Interviewer: What is the target, and where does the binder sit?

Designer: It is a bacterial single-stranded DNA-binding protein. The site runs from strands rich in charged and aromatic side chains to a hydrophobic helical patch, and the binder is a 75-residue, three-helix miniprotein. All the complexes are models, and the binding outcomes are predictions drawn from them, not measurements.

Interviewer: The target sequence is: MNEVSLSGRVMKTWDVAGDRFARISIQRDPDRLPKLDGDRFDYVTVRWIGGRDQEVPVKKGQDILVHGYLQSRDYKESLADFVDGDERILAALRAAGIDPEKVAANRATTEVVVERWRIL

The binder starts as: NEEEIERRFELNEIREKLEMMFQIKKQLQDYPAGKPIINFLADIFEGKVRKLEREGANPALVRKALRLIEKLRNQ

Structure prediction before any mutation:
């Protein structure tokens, strides 16, 4: 069995290759084990697959309810991505002989693939 | 409040980037400009953390981010 239900606040959204993503903040129930760093929020990525046929009107600031399943994903994050495309930083990197698109870290993430959802 | 939620999220995003920067550092170790680049990026991240601190971000989360920045510089 691989089923997840959660609700939280949309903190950012983005698109990759036709899929829609959101990062959501989830306030941890005070009855559960607290975070080691003292933060009260967990942060989870959710993904809508195949979305070119249907608009997903999720926006930052909305509270949403999501039901779906967990999936791991491997991807590369370039140095350019790490600095959010800041042209001042990119220019400095290029002047130092570094191609910011070619220096990258491999990342593994676990995300929720959305099957059902609604705005709360 | 909404500002506190946003600041916590921003510090978490910075922390995640800093943890991944150790992999970038390994890839840059063979470049002559590798260490100056790491120090430059560490300065950028510290500026962002200090801005959030001035805006009232949670002190424990700020300290955690600053400790990661120092580890990145000192390796």
């Amino acid at each position: 069995m691989n089923e997840v239900s959660l609700s939280g606040r949309v903190m950012k959204t983005w698109d990759v290759a036709g899929d829609r993503f959101a990062r959501i903040s989830i306030q941890r129930d005070p009855d559960r084990l607290p975070k080691l760093d003292g933060d009260r929020f967990d942060y989870v990525t959710v993904r809508w697959i195949g979305g070119r046929d249907q608009e997903v009107p999720v926006k930052k600031g909305q509270d949403i309810l999501v039901h779906g399943y967990l999936q791991s994903r491997d991807y590369k994050e370039s140095l350019a991505d790490f600095v959010d495309g800041d042209e001042r930083i990119l220019a400095a990197l290029r002047a130092a002989g570094i191609d910011p698109e070619k220096v990258a870290a491999n990342r593994a993430t676990t995300e929720v693939v959305v099957e059902r959802w609604r705005i709360l | 409040n909404e500002e506190e939620i946003e600041r916590r999220f921003e510090l978490n995003e910075i922390r995640e980037k800093l943890e991944m920067m150790f992999q970038i550092k390994k890839q840059l170790q063979d470049y002559p400009a590798g260490k100056p680049i790491i120090n430059f990026l560490a300065d950028i991240f510290e500026g962002k953390v200090r801005k959030l601190e001035r805006e009232g971000a949670n002190p424990a989360l700020v300290r955690k981010a600053l400790r990661l920045i120092e580890k990145l510089r000192n390796q």

What does I5R/I37M do?

Designer: Binder Ile5 rests on target Met11 and Phe41, and binder Ile37 on target Leu93, Ala96 and Ile98. The pair is expected to enhance affinity and gives the best design so far. Arg5 keeps target Phe41 and hydrogen bonds to Ser25, which may outweigh lying beside the target's like-charged Arg9. Met37 keeps Leu93 and Ile98. Neither change can be credited alone.

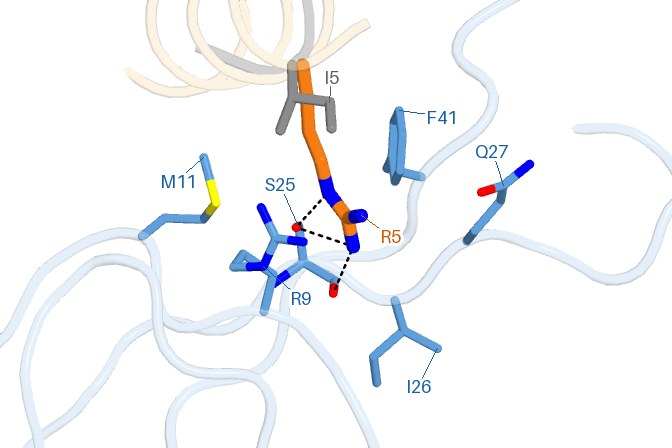
I5R near target Arg9, Met11, Ser25 and Phe41, with the old side chain gray, the new one orange and target residues blue. Dashes in these pictures mark polar contacts in a single prediction; only those that persist from model to model count as bonds in the text.

Interviewer: Building on that, what about A33L/F40I?

Designer: Binder Ala33, in a loop, touches target Ala96, while Phe40 on the second helix meets target Ile89 and Ala92. Computed binding is about level, so neither change is kept. Leu33 finds no new partner and Ile40 loses steady contact, though binder Met37 now reaches Ala92 and may compensate.

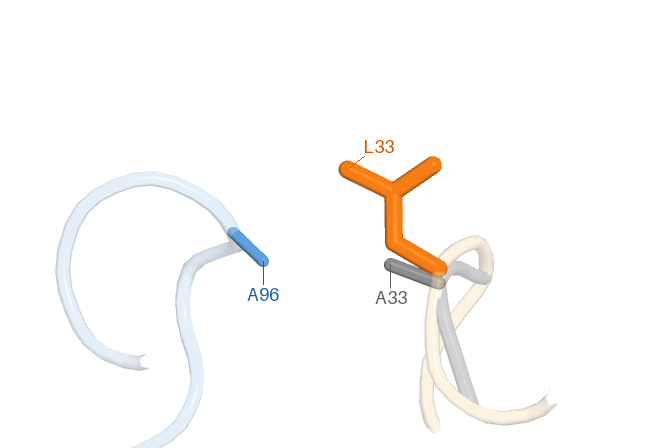
A33L beside target Ala96.

Interviewer: How does K17L/L61Y fare?

Designer: Lys17, on the binder's first helix, lies against target Phe82, hydrogen bonds to its backbone and forms a salt bridge with Asp84. Leu61, on the third helix, touches target Asp39. Computed binding goes down sharply. Leu17 still meets Phe82 but cannot make the polar bonds, a plausible cause, while Tyr61 only grazes the target's loop.

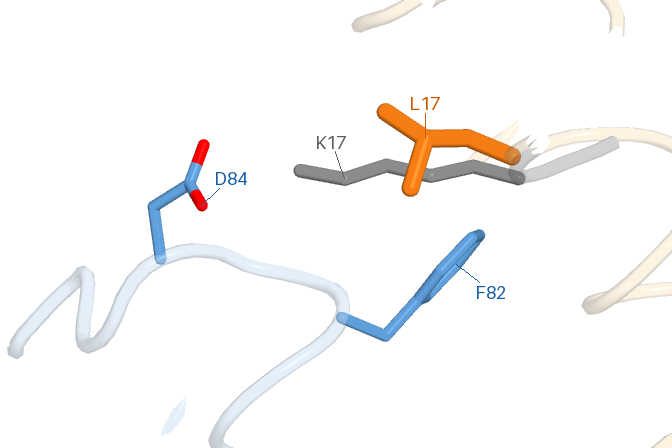
K17L with target Phe82 and Asp84.

Interviewer: And E16D/L41F?

Designer: Binder Glu16 pairs with target Arg23 and Arg107, and binder Leu41 skims target Leu79, Val83 and Ile89. The trial is computed to be roughly neutral and is set aside. Phe41 settles against those residues and target Phe82, but the shorter Asp16 holds only Arg23, and binder Lys17 loses its polar bonds. Gains and losses may cancel.

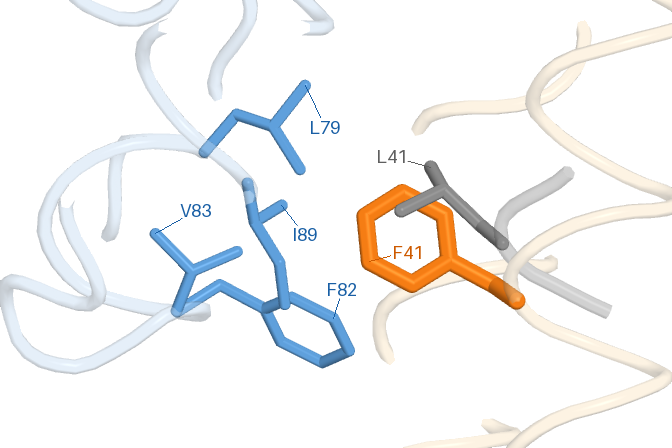
L41F among target Leu79, Phe82, Val83 and Ile89.

Interviewer: What happens with Q27E/K64H?

Designer: Binder Gln27 touches target Val103 and hydrogen bonds to the backbone of Ala104; binder Lys64 just brushes target Asp37. Predicted affinity hardly moves, and the pair is dropped. Glu27 lacks the amide donor and loses the hydrogen bond, and His64 has no lasting contact, suggesting that neither original contact is essential.

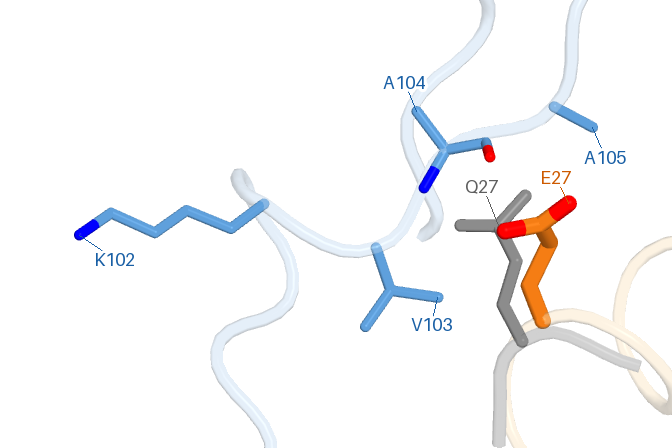
Q27E beside target Val103, Ala104 and Ala105.

Interviewer: What about F9Y/L61A?

Designer: Binder Phe9 nestles among Met11, Lys12, Arg23 and Tyr43 on the target's strands, and binder Leu61 meets target Asp39. These changes are expected to hurt. Tyr9 retains only Met11 and Tyr43, binder Glu13 loses its salt bridge to target Lys12, and Ala61 falls out of contact. The added hydroxyl may fit poorly, though shortening Leu61 could also matter.

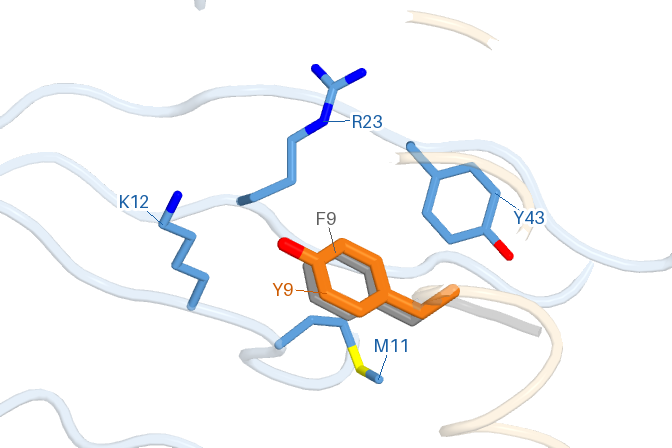
F9Y among target Met11, Lys12, Arg23 and Tyr43.

Interviewer: What comes of R5S/F9Q?

Designer: Binder Arg5 bonds to target Ser25 and leans on Arg9 and Phe41, a helical turn from Phe9 in its cluster. The modelled interface deteriorates badly. Ser5 touches only target Met11, and Gln9 only Met11 and Tyr43. Smaller polar side chains probably cover too little of the strands.

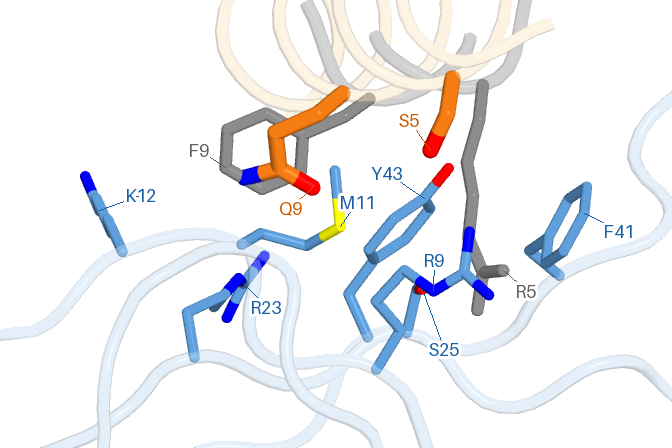
R5S/F9Q with target Arg9, Met11, Ser25, Phe41 and Tyr43.

Interviewer: And E2M/E13I?

Designer: Binder Glu2 and Glu13 form salt bridges with target Arg9 and Lys12, respectively. Replacing them is expected to reduce affinity. Neither Met2 nor Ile13 finds a stable partner, which suggests that this basic surface prefers acids at one or both positions.

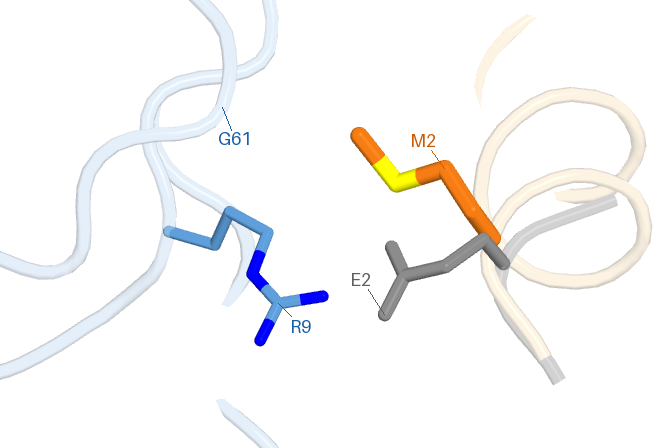
E2M near target Arg9 and Gly61.

Interviewer: How about F9N/K17Y?

Designer: Binder Phe9 sits in its cluster on the strands, and binder Lys17 holds target Phe82 and Asp84. This combination is computed to be strongly unfavorable. Asn9 hydrogen bonds to target Arg23 but gives up Lys12, and Tyr17 touches Phe82 without lysine's polar bonds. The new hydrogen bond apparently cannot repay those losses.

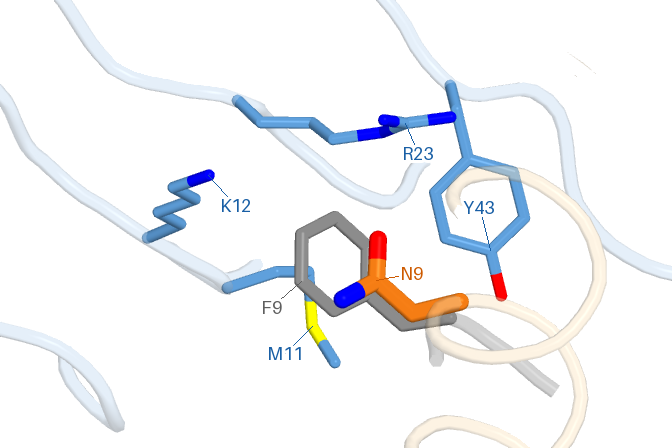
F9N with target Met11, Lys12, Arg23 and Tyr43.

Interviewer: What does F40L/F45Y do?

Designer: Binder Phe40 covers target Ile89 and Ala92, while binder Phe45 scarcely reaches target Phe82. Expected affinity is much the same, so the best design so far stands. Leu40 slips out of contact, but the Tyr45 hydroxyl bonds to the backbone of Phe82, possibly an even trade.

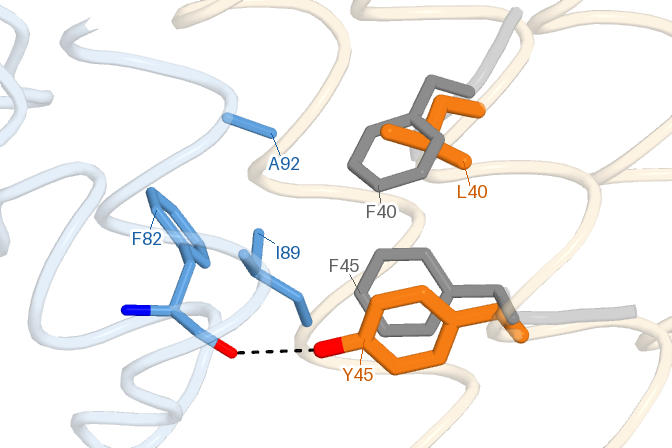
F40L/F45Y near target Phe82, Ile89 and Ala92.

Interviewer: And K17L/L41A?

Designer: Binder Lys17 engages target Phe82 and Asp84, with binder Leu41 at the fringe of the hydrophobic patch. Computed binding goes down steeply. Leu17 keeps only nonpolar contact with Phe82, which Ala41 merely grazes. Every replacement of Lys17 so far accompanies a large predicted loss, implicating the lysine, although each has a companion change.

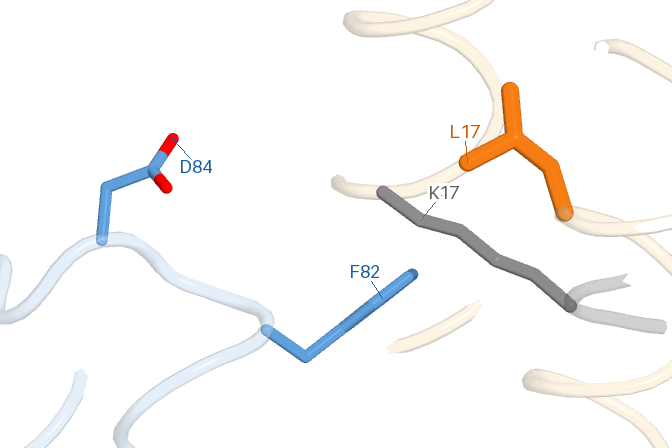
K17L beside target Phe82 and Asp84.

Interviewer: What is the result of E2Y/L41R?

Designer: Binder Glu2 pairs with target Arg9, and binder Leu41 lightly touches target Leu79, Val83 and Ile89. The modelled interface deteriorates. Tyr2 cannot form the salt bridge. Arg41 hydrogen bonds to the backbone of target Phe82 while binder Lys17 loses that bond, so the arginine may simply displace an existing interaction.

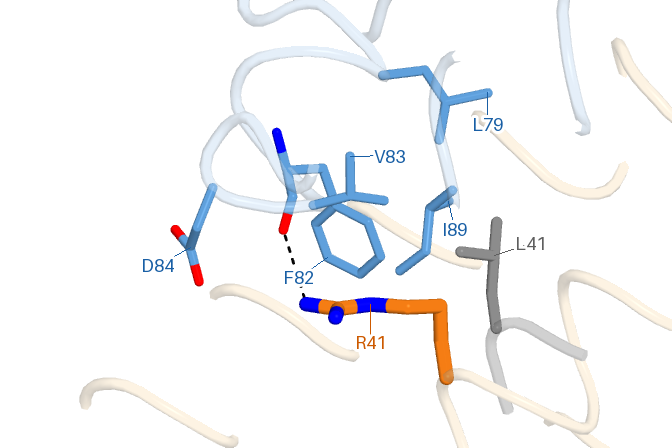
L41R near target Leu79, Phe82, Val83, Asp84 and Ile89.

Interviewer: What about M20R/Q27I?

Designer: Binder Met20 lies on target Phe82, Ala105 and Arg107, and binder Gln27 meets target Val103 and the backbone of Ala104. Computed binding goes up, making this the best design so far. Arg20 forms a salt bridge with target Glu77 and still contacts Phe82 and Arg107, while Ile27 rests on Ala105. The new charge pair, the nonpolar contact or both may outweigh repulsion from Arg107 and the loss of its bridge to binder Glu16.

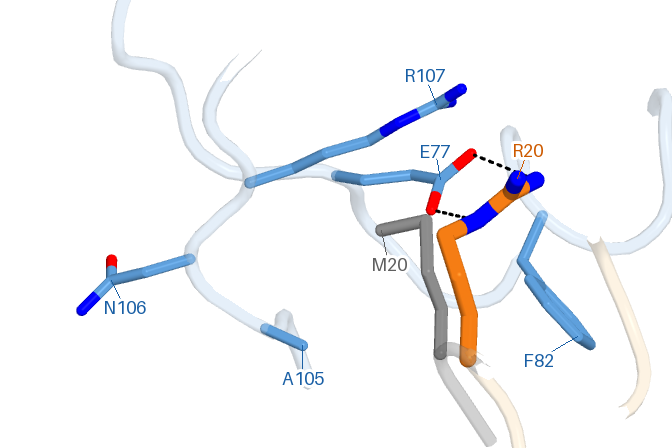
M20R with target Glu77, Phe82, Ala105 and Arg107.

Interviewer: From that design, how does F9V/E13F fare?

Designer: Binder Phe9 and Glu13 both engage target Lys12, and Phe9 also meets target Met11, Arg23 and Tyr43. The changes are expected to reduce affinity greatly. Val9 keeps Met11 and Tyr43, while Phe13 takes up Lys12 and Arg23. Sharing out those partners seems a poor substitute for the original ring and salt bridge.

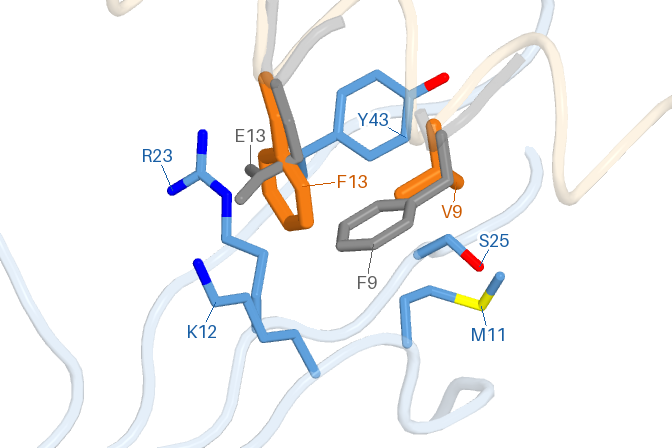
F9V/E13F among target Met11, Lys12, Arg23 and Tyr43.

Interviewer: And E2D/L28D?

Designer: Binder Glu2 bridges to target Arg9, and binder Leu28 sits against target Ile98. This trial is expected to hurt severely. Asp2 preserves the bridge, but Asp28 loses contact, and the binder's nearby Ile24 and Ile27 come away from target Leu79, Phe82 and Ala105. A charge facing the hydrophobic patch is the likelier cause.

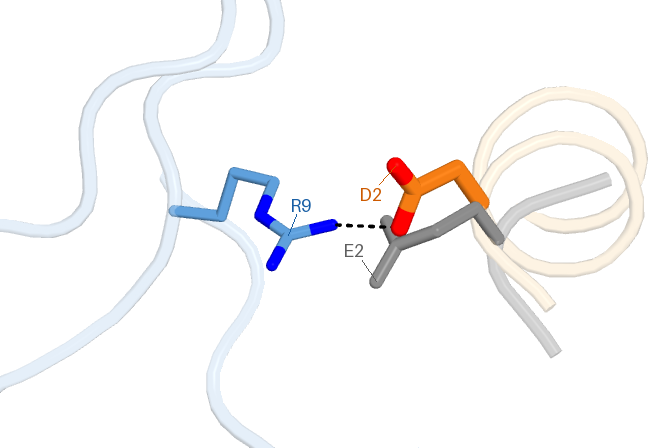
E2D beside target Arg9.

Interviewer: What happens with F40T/N58A?

Designer: Binder Phe40 lies over target Ile89 and Ala92, and Asn58, in a binder loop, brushes target Gly38. The pair is computed to be unfavorable. Neither new residue holds a contact, and binder Met37 leaves target Ile98. Since isoleucine and leucine at position 40 are tolerated in earlier trials, threonine's small size or polarity may matter, as may losing Asn58.

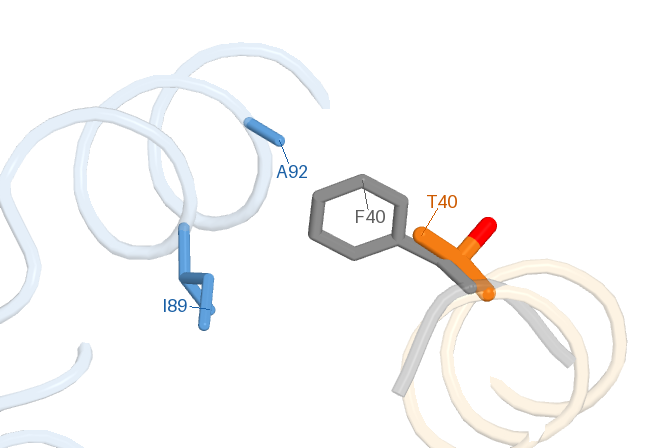
F40T near target Ile89 and Ala92.

Interviewer: How about N12H/A65N?

Designer: Binder Asn12 touches target Tyr43, whereas binder Ala65 has no regular target partner. Computed binding is essentially unchanged, and neither change is carried forward. His12 keeps Tyr43 and Asn65 stays clear. A salt bridge appears between binder Lys64 and target Asp37, without evident benefit.

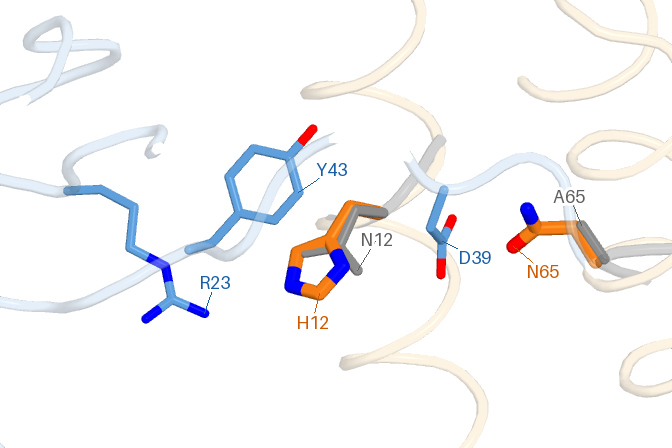
N12H/A65N with target Arg23, Asp39 and Tyr43.

Interviewer: What does E16I/F40L do?

Designer: Binder Glu16 pairs with target Arg23, and binder Phe40 contacts target Ile89 and Ala92. Computed binding goes down. Ile16 only skims Arg23, Leu40 hardly reaches Ala92, and binder Glu13 loses its bridge to target Lys12. Because F40L also appears in a neutral trial, the missing acid is the stronger suspect, though the backgrounds differ.

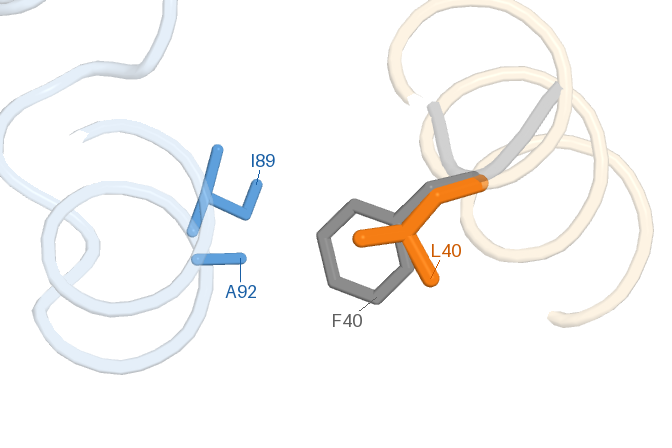
F40L beside target Ile89 and Ala92.

Interviewer: Which design is best overall?

Designer: The one carrying I5R/M20R/Q27I/I37M. Together these changes are expected to enhance affinity over the start, and the interface is predicted with confidence. Its sequence is: NEEERERRFELNEIREKLERMFQIKKILQDYPAGKPMINFLADIFEGKVRKLEREGANPALVRKALRLIEKLRNQ

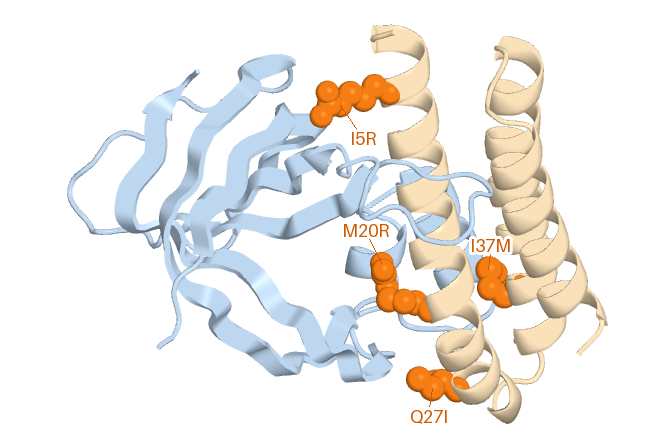
The whole final complex, with the target pale blue, the binder pale orange and side chains that differ from the start as orange spheres.

Interviewer: So what does this target want from a binder?

Designer: The predictions favor a first helix that carries most of the interface, though paired changes make each position's role an inference. The clearest preferences are phenylalanine at binder position 9, among target Met11, Lys12, Arg23 and Tyr43, and lysine at 17, against target Phe82 and Asp84. Acids suit binder positions 2, 13 and 16, opposite target Arg9, Lys12 and Arg23. Arginines at 5 and 20 offer both packing and polar reach, to target Ser25 and Glu77.

Across the hydrophobic patch and its edge, the models favor nonpolar side chains at binder positions 24, 27, 28 and 37, with a sizeable one at 40. They argue against replacing the binder's Phe9, even with tyrosine, trading Lys17 or those acids for uncharged residues, and putting a charge at position 28 or, less certainly, 41.